# Side-chain recognition between a nanobody and an AAA family ATPase

The target is an AAA family ATPase from Litoribacter, possibly a single domain of it.

Target sequence: MLIMVSGLPGTGKSYFASRLSQRLGAVYINSDAVRRELGAMGKYTDEVKYTVYEEMFHRCKIALKAGKCVVADATFHKKKNREAFILWTRNNNIPIIILEVFASEEIIRKRLSKPRTYSEADWDVYLKLKDEREPFEVKHQKLESSSNNINFMLEKAHHIIEASHEYKAN

Starting nanobody, numbered sequentially along the chain: QVQLVESGGGLVQAGGSLRLSCAASGIIDGRMSMAWYRQDPGKQRALVARIFGFGIALYDDSVKGRFTISRDNAKNTVHLQMNSLKPEDTAVYYCNADTFFGLEDYWGQGTQVTVSS

This is the structural model for those sequences.
């Protein structure tokens, strides 16, 4: 099963995604970690972005072919960055669940105003990515992040995953 | 339809070097990534090195500083320079070509590398 976790900077996406992967015993694939491994930290050209998503995709395919559950964590805000994952999982009869993490702009602005050791995103980057965002054209679920609601988000994600196992898609 | 042919494998003593080559034929998208994988008996194929269409290279930690992947787009070839070889580098090495949008990977038949102590 592939669980795609999408969200803009400051939404708490990676905090949620890492916790979900631990709960599921899933392989956790994070775009910022891949960028670091490629030696591309601080580089966000189209070529570098393409390369990061391409490597994430290779890792997803290997883990999914091995029968493992995968949590893929990136912004996934454009179709070109996500459609290969969706198409490939469908063609290989692998279940995909898409979880979009969002938060109020007041929360996002407050989170992005604090010093962060790993992320380089700020409010201006958030606004740019929000403007560039393309809606999902496939079935997906939304999860709201707020103060101290991580357990509720994880419980909701668990119910979404269980419901997918009980539903026969036609 | 892409065909991949590996060459350059063989037997070498520890501390030696080998250069693996992979020639690609057929229709090649210049943005395809190319890679070398290894397979140990009873295990799945593991990435050794990848070179992306934009020239970024990725290495497994066990080969960093010893192996170098390079690509000649004019000849549709990829190379793996393997220096300071160790007995644990013994495996079958596979050439791989892949597209971000591809439904299937392309694989060579593999070449044996054997490093004697």
């Amino acid at each position: 099963m592939l669980i795609m976790v999408s969200g803009l900077p400051g939404t708490g996406k990676s905090y949620f995604a890492s916790r979900l992967s631990q709960r599921l015993g899933a392989v956790y694939i994070n775009s910022d970690a891949v960028r670091r491994e490629l030696g591309a930290m601080g580089k966000y050209t189209d070529e570098v972005k393409y390369t990061v998503y391409e490597e994430m995709f290779h890792r997803c395919k290997i883990a999914l072919k091995a029968g493992k559950c995968v949590v893929a964590d990136a912004t996934f805000h454009k179709k070109k960055n996500r459609e290969a994952f969706i198409l490939w999982t469908r063609n290989n009869n692998i279940p995909i669940i898409i979880l979009e993490v969002f938060a109020s702009e007041e929360i996002i602005r407050k989170r992005l105003s604090k010093p962060r050791t790993y992320s380089e995103a700020d409010w201006d980057v958030y606004l740019k990515l929000k403007d560039e965002r393309e809606p999902f054209e496939v079935k997906h679920q939304k999860l709201e992040s707020s103060s101290n609601n991580i357990n509720f988000m994880l419980e909701k994600a668990h119910h979404i995953i269980e419901a997918s196992h009980e539903y026969k898609a036609n | 339809q892409v065909q991949l042919v590996e060459s350059g494998g063989g037997l070498v003593q520890a501390g030696g070097s080998l250069r693996l080559s992979c020639a690609a034929s057929g229709i090649i998208d210049g943005r395809m990534s190319m890679a070398w994988y290894r397979q140990d008996p009873g295990k799945q194929r593991a990435l050794v090195a990848r070179i992306f269409g934009f020239g970024i290279a990725l290495y497994d930690d066990s080969v960093k500083g010893r192996f170098t992947i390079s690509r000649d787009n004019a000849k549709n070839t990829v190379h793996l320079q393997m220096n300071s070889l160790k007995p644990e580098d013994t495996a079958v090495y596979y050439c791989n070509a892949d597209t971000f949008f591809g439904l299937e990977d392309y694989w060579g038949q593999g070449t044996q590398v054997t490093v004697s102590s």

Every structure and every effect on binding described here is a computed prediction, not a measurement.

## Round 1

Swapping the binder's Arg50 to Tyr, Leu58 to Tyr, Asp98 to Ile and Leu103 to Trp gives a far poorer predicted binder. Originally, Arg50 forms a salt bridge with target Glu55, and Asp98 hydrogen-bonds to target His58. Both charges are removed, but the variant cannot be placed reliably, so no single swap can be blamed. The starting design remains the running best.

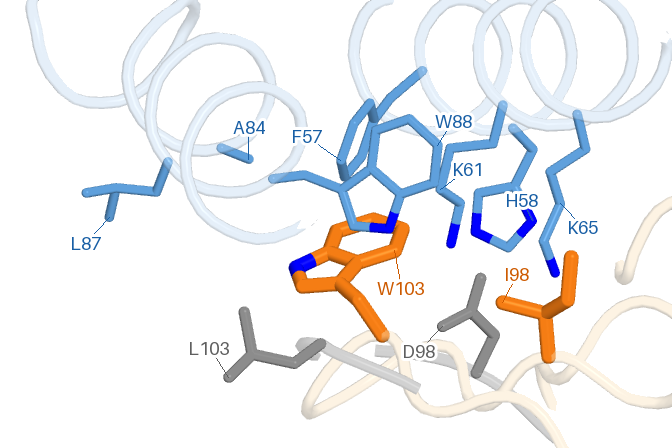
Leu103 to Trp and Asp98 to Ile near target His58 and Trp88, with old side chains gray, new ones orange and target residues blue. Throughout, dashed lines are the polar contacts of just the one model drawn; only those that persist from model to model count as bonds in the text.

## Round 2

With Leu58 to His, Phe100 to Gln, Gly102 to Ile and Asp105 to Tyr, predicted affinity decreases sharply. No dependable binding geometry emerges. Tyrosine cannot reproduce the salt bridge from Asp105 to target Lys61, which may be part of the cost.

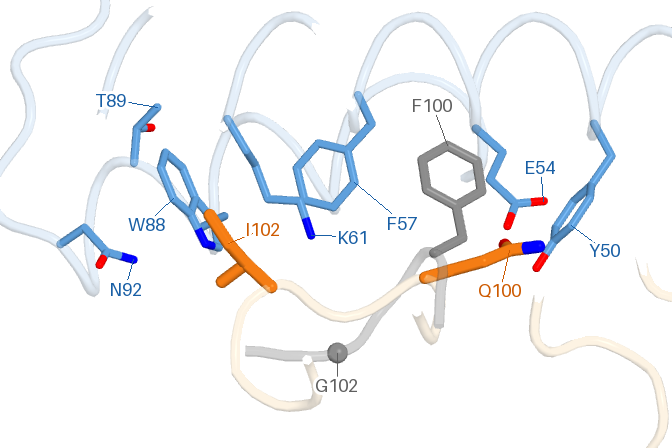
Phe100 to Gln and Gly102 to Ile, laid onto the earlier pose beside target Tyr50 and Phe57.

## Round 3

Leu58 to Lys, Asp98 to Ala and Gly102 to Lys make a better predicted binder, which becomes the running best. In CDR2, Leu58 lies against target Glu37, Leu38 and Glu55. Lysine plausibly suits this acidic patch, forming a salt bridge with Glu55 despite the nearby positive charge of target Arg59. Binder Arg50 loses its own bridge to Glu55.

Ala98 gives up the hydrogen bond to target His58, and Lys102 finds no lasting partner. Elsewhere, binder Arg31 and Phe100 gain contacts with target Tyr50 and Asn81, respectively.

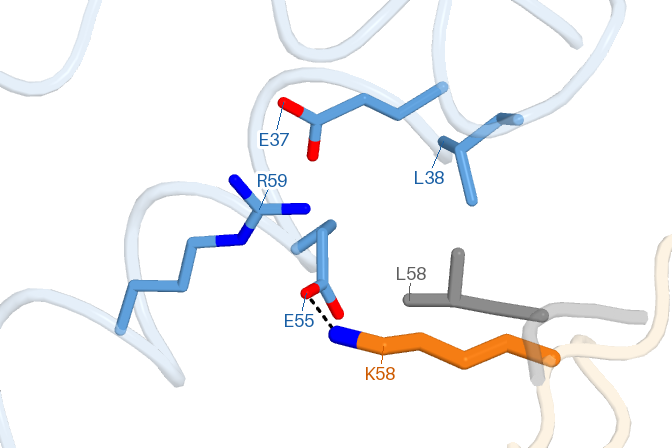
Leu58 to Lys among target Glu37, Leu38, Glu55 and Arg59.

## Round 4

The variant combining Ser33 to Val, Phe52 to Tyr, Phe54 to Leu and Thr99 to Tyr is predicted to bind much more weakly. Its placement is uncertain. In the running best, Ser33 and Thr99 hydrogen-bond to target Glu54 and Tyr50, respectively, so replacing these small polar side chains may contribute.

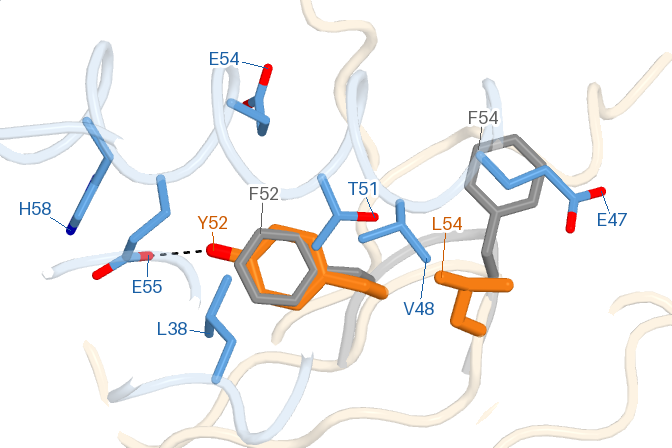
Phe52 to Tyr and Phe54 to Leu near target Glu47, Thr51 and Glu55.

## Round 5

After Phe54 to Leu and Leu103 to Ala, predicted affinity decreases greatly. Leu54 keeps contact with target Glu47 but trades Tyr50 for Val48, giving up an aromatic partner. In CDR3, Ala103 loses leucine's hold on target Leu87 and Trp88. Either loss of nonpolar packing could be responsible.

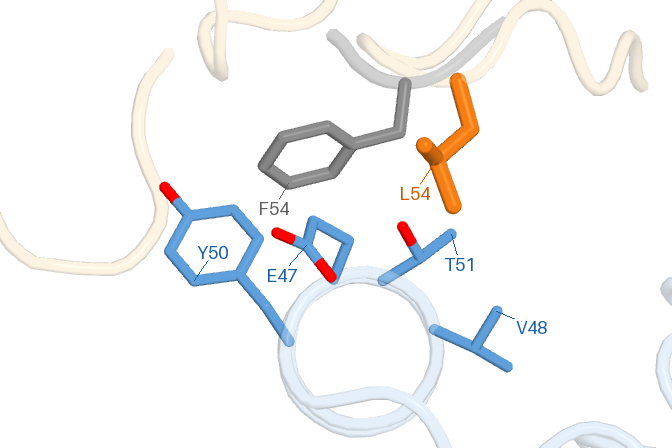
Phe54 to Leu beside target Glu47, Val48 and Tyr50.

## Round 6

Pairing Phe101 to Ala with Leu103 to Ala yields a far better predicted binder, and both swaps are carried forward. Phe101 rests against target Tyr50 and Lys80, whereas Ala101 stays on Tyr50 and adds a backbone hydrogen bond to it. Ala103 meets target Phe57 and Ala84 in place of Leu87 and Trp88.

Binder Phe100 leaves target Asn81 and, in this design, sits in a largely aromatic pocket. Smaller neighbours may let CDR3 settle closer. Since Ala103 makes no stable contact in round 5, its role appears to depend on its surroundings.

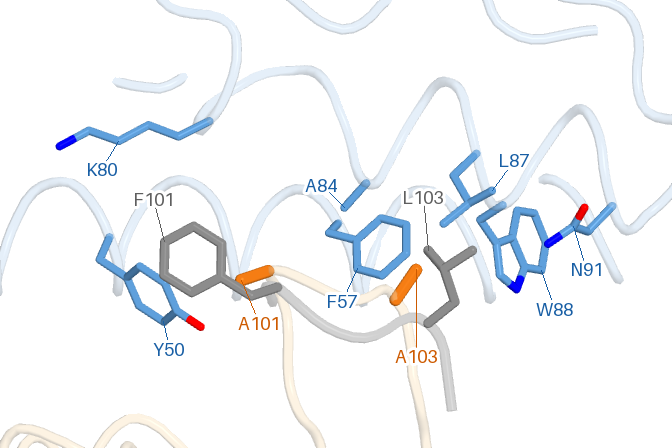
Phe101 to Ala and Leu103 to Ala with target Tyr50, Phe57, Ala84 and Trp88.

## Round 7

Ser33 to Glu, Phe54 to Leu, Lys102 to Val and Ala103 to Leu bring a large decrease in predicted affinity. In CDR1, Glu33 hydrogen-bonds to target His58 but puts a negative charge beside Glu54, serine's former partner, where repulsion is likely. Leu54 loses target Tyr50, and binder Asp105 loses its salt bridge. Wider packing by Leu103 and a restored bridge from Arg50 do not appear to compensate.

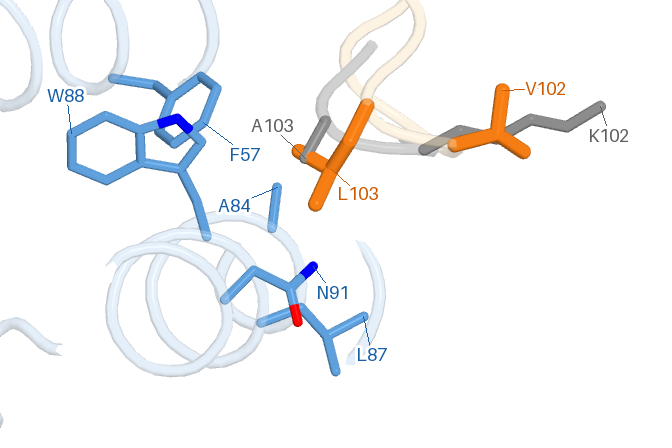
Ala103 to Leu and Lys102 to Val near target Phe57, Leu87 and Trp88.

## Round 8

A design with Arg31 to Glu, Ile56 to Gly, Ala98 to Pro and Phe100 to Arg is a much poorer predicted binder, with no trustworthy pose. Phe100 ordinarily nestles among target Tyr50, Tyr53, Glu54, Phe57, Ala84 and Phe85, a pocket probably ill suited to arginine's charge. Glycine also removes the side chain covering target Leu38 and Thr51, while proline may distort CDR3.

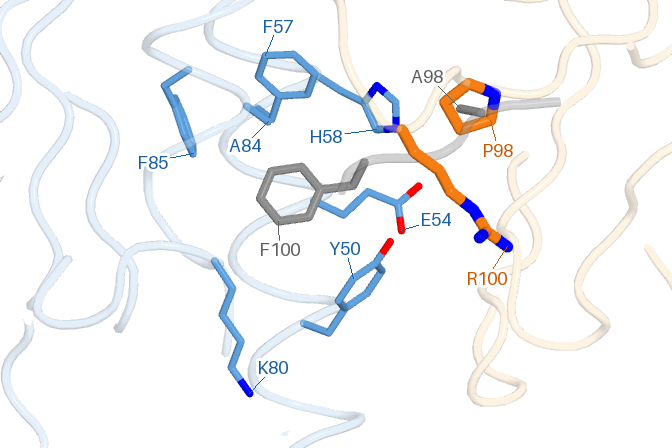
Phe100 to Arg and Ala98 to Pro, laid onto the earlier pose near target Tyr50, Phe57 and His58.

## Round 9

Predicted affinity falls steeply with Arg31 to Ile and Phe52 to Tyr.

Arg31 normally leans on target Tyr50, while Phe52 spans target Leu38, Thr51, Glu54 and Glu55. The new complex is too uncertain for its contacts to explain the loss.

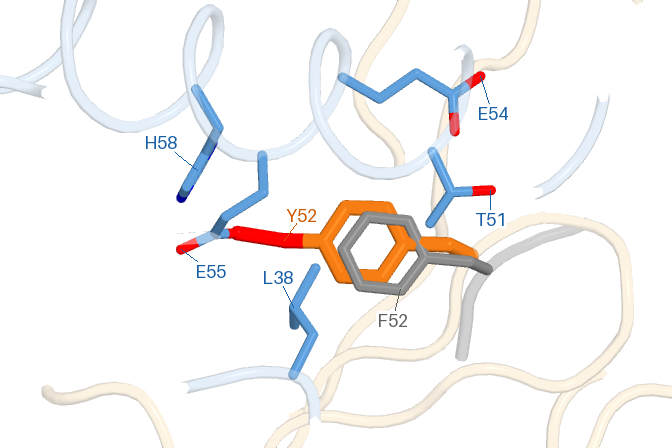
Phe52 to Tyr beside target Leu38, Thr51 and Glu55.

## Round 10

Met34 to Tyr and Phe54 to Asn leave predicted affinity about the same, so the running best stands. Neither residue at position 34 engages the target steadily. Asn54 exchanges packing against target Glu47 and Tyr50 for a hydrogen bond to Thr51, which binder Ile56 no longer touches. The polar bond may offset the missing ring, an option leucine lacks.

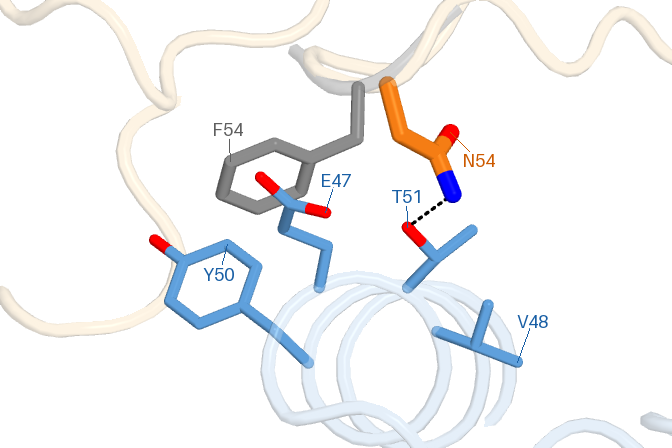
Phe54 to Asn with target Glu47, Tyr50 and Thr51.

## Round 11

With Phe52 to Tyr and Glu104 to Ala, the nanobody is predicted to bind more weakly. Tyr52 gains a hydrogen bond to target Glu55 but loses Leu38, perhaps an unfavorable trade here. Position 104 has no steady contact before or after, though an indirect effect remains possible.

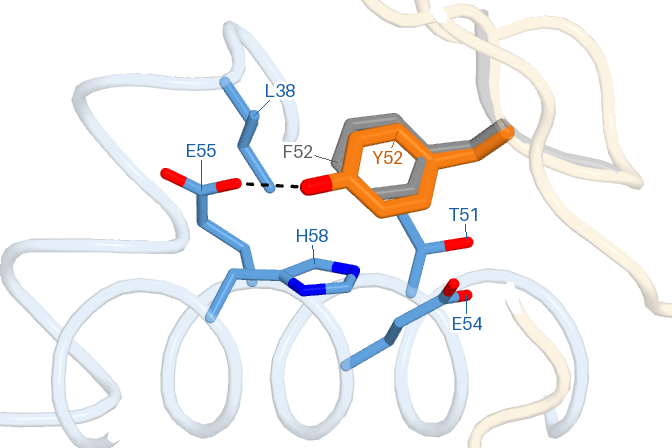
Phe52 to Tyr among target Leu38, Glu54 and Glu55.

## Round 12

Arg31 to Ile, Phe52 to Tyr and Phe54 to Asn produce a poorer predicted binder. Ile31 retains target Tyr50, Tyr52 hydrogen-bonds to both the side chain and backbone of target Glu55, and Asn54 bonds to target Thr51. Contact between position 52 and target Leu38 is again lost. The decrease is milder than in round 9, which differs only at position 54, suggesting that asparagine helps in this setting.

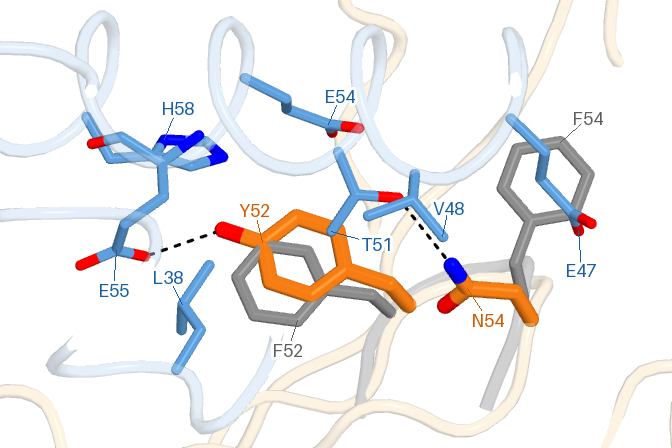
Phe52 to Tyr and Phe54 to Asn near target Thr51 and Glu55.

## Round 13

On swapping Ser33 to Asn and Phe52 to Leu, predicted affinity decreases markedly. Asn33 preserves the hydrogen bond to target Glu54, but Leu52 only grazes the surface that the ring covered. Binder Phe54, Ile56 and Lys58 each lose a packing contact, suggesting that the ring supports CDR2 as a whole. New salt bridges from binder Arg31 and Arg50 do not rescue the design.

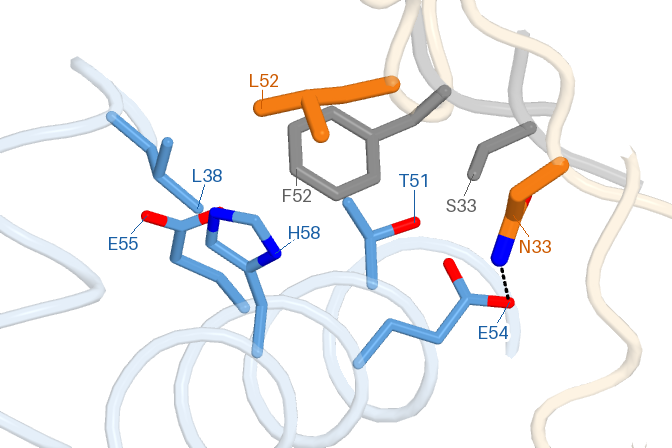
Phe52 to Leu and Ser33 to Asn with target Leu38, Glu54 and Glu55.

## Round 14

Ser33 to Asn, Phe52 to Leu and Phe54 to Leu together make a far poorer predicted binder. Asn33 now only brushes target Glu54, Leu52 again makes scant contact, and binder Lys58 loses its bridge to target Glu55 as Arg50 regains one. Leu54 reaches target Glu47, Val48 and Thr51, apparently too little to compensate.

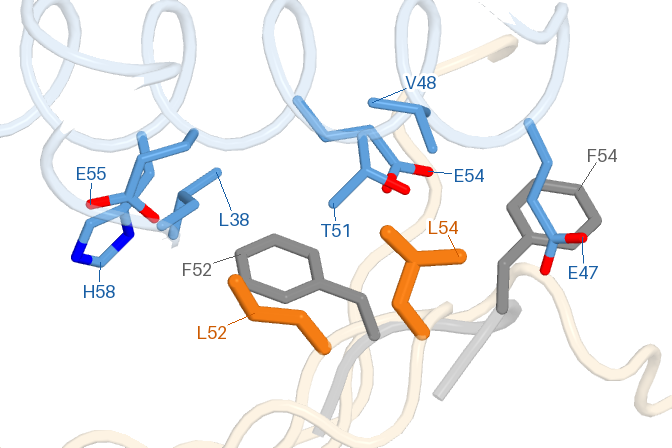
Phe52 to Leu and Phe54 to Leu beside target Leu38, Val48 and Thr51.

## Round 15

Following Phe54 to Ala, Ala98 to Phe, Phe100 to Tyr and Lys102 to Tyr, predicted affinity is essentially unchanged, and none is kept. Phe98 adds packing against target Glu54, Phe57 and His58. Tyr100 holds the aromatic pocket and hydrogen-bonds to the backbone of target Asn81. These gains may be cancelled as Ala54 loses target Tyr50 and binder Arg31 approaches the like charge of target Lys80.

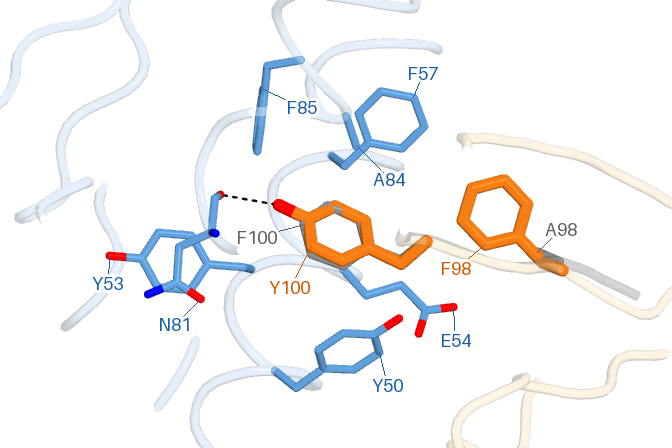
Phe100 to Tyr and Ala98 to Phe among target Tyr50, Phe57, Asn81 and Phe85.

## Round 16

With Met34 to Tyr, Phe52 to Tyr, Phe54 to Asn and Thr99 to Asp, predicted affinity increases, giving a new running best. Tyr52 trades target Leu38 for His58 and hydrogen-bonds to Glu55. Asn54 touches target Glu47 and bonds to Thr51. Neither Tyr34 nor Asp99 makes a lasting contact.

Relative to round 10, only Tyr52 and Asp99 are new. Because Tyr52 also occurs in several poorer designs, the gain seems to belong to the combination, and contacts alone do not fully explain it.

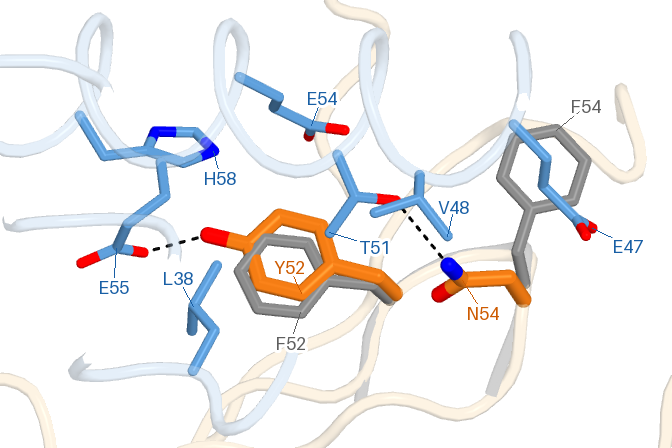
Phe52 to Tyr and Phe54 to Asn with target Glu47, Thr51, Glu55 and His58.

## What the predictions favor

The round 16 design is the best overall and is predicted to bind far more tightly than the starting nanobody, with a confidently modelled interface.

Final sequence: QVQLVESGGGLVQAGGSLRLSCAASGIIDGRMSYAWYRQDPGKQRALVARIYGNGIAKYDDSVKGRFTISRDNAKNTVHLQMNSLKPEDTAVYYCNAADFAKAEDYWGQGTQVTVSS

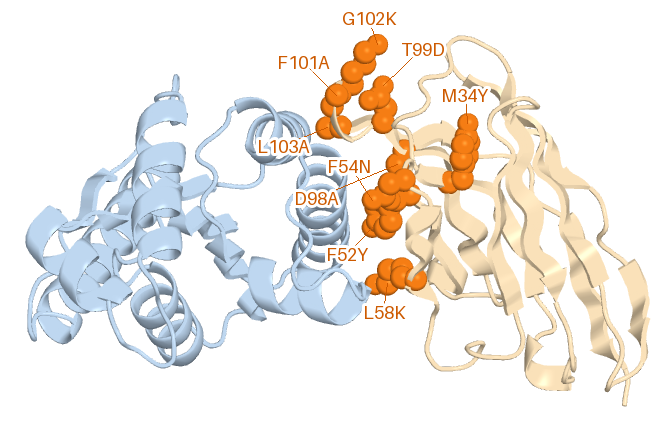
The final complex, with the target pale blue, the binder pale orange and side chains that differ from the start as orange spheres.

The predictions favor two aromatic anchors on this helical site. One is Phe or Tyr at binder position 100, in the pocket around target Tyr50, Phe57 and Phe85. The other is at position 52, over target Thr51, Glu54 and Glu55, where Phe serves well and Tyr does so only in suitable company. Around them, the favored binder has alanines at 101 and 103 together, and either a ring or a hydrogen-bonding Asn at 54. Binder Ser33, Lys58 and Asp105 complement target Glu54, Glu55 and Lys61, respectively.

Designs fare poorly with leucine at 52 or 54, an acid at 33 or arginine at 100, although each was tried only alongside other swaps. Extra hydrogen bonds and salt bridges do not reliably raise predicted affinity when close packing is lost.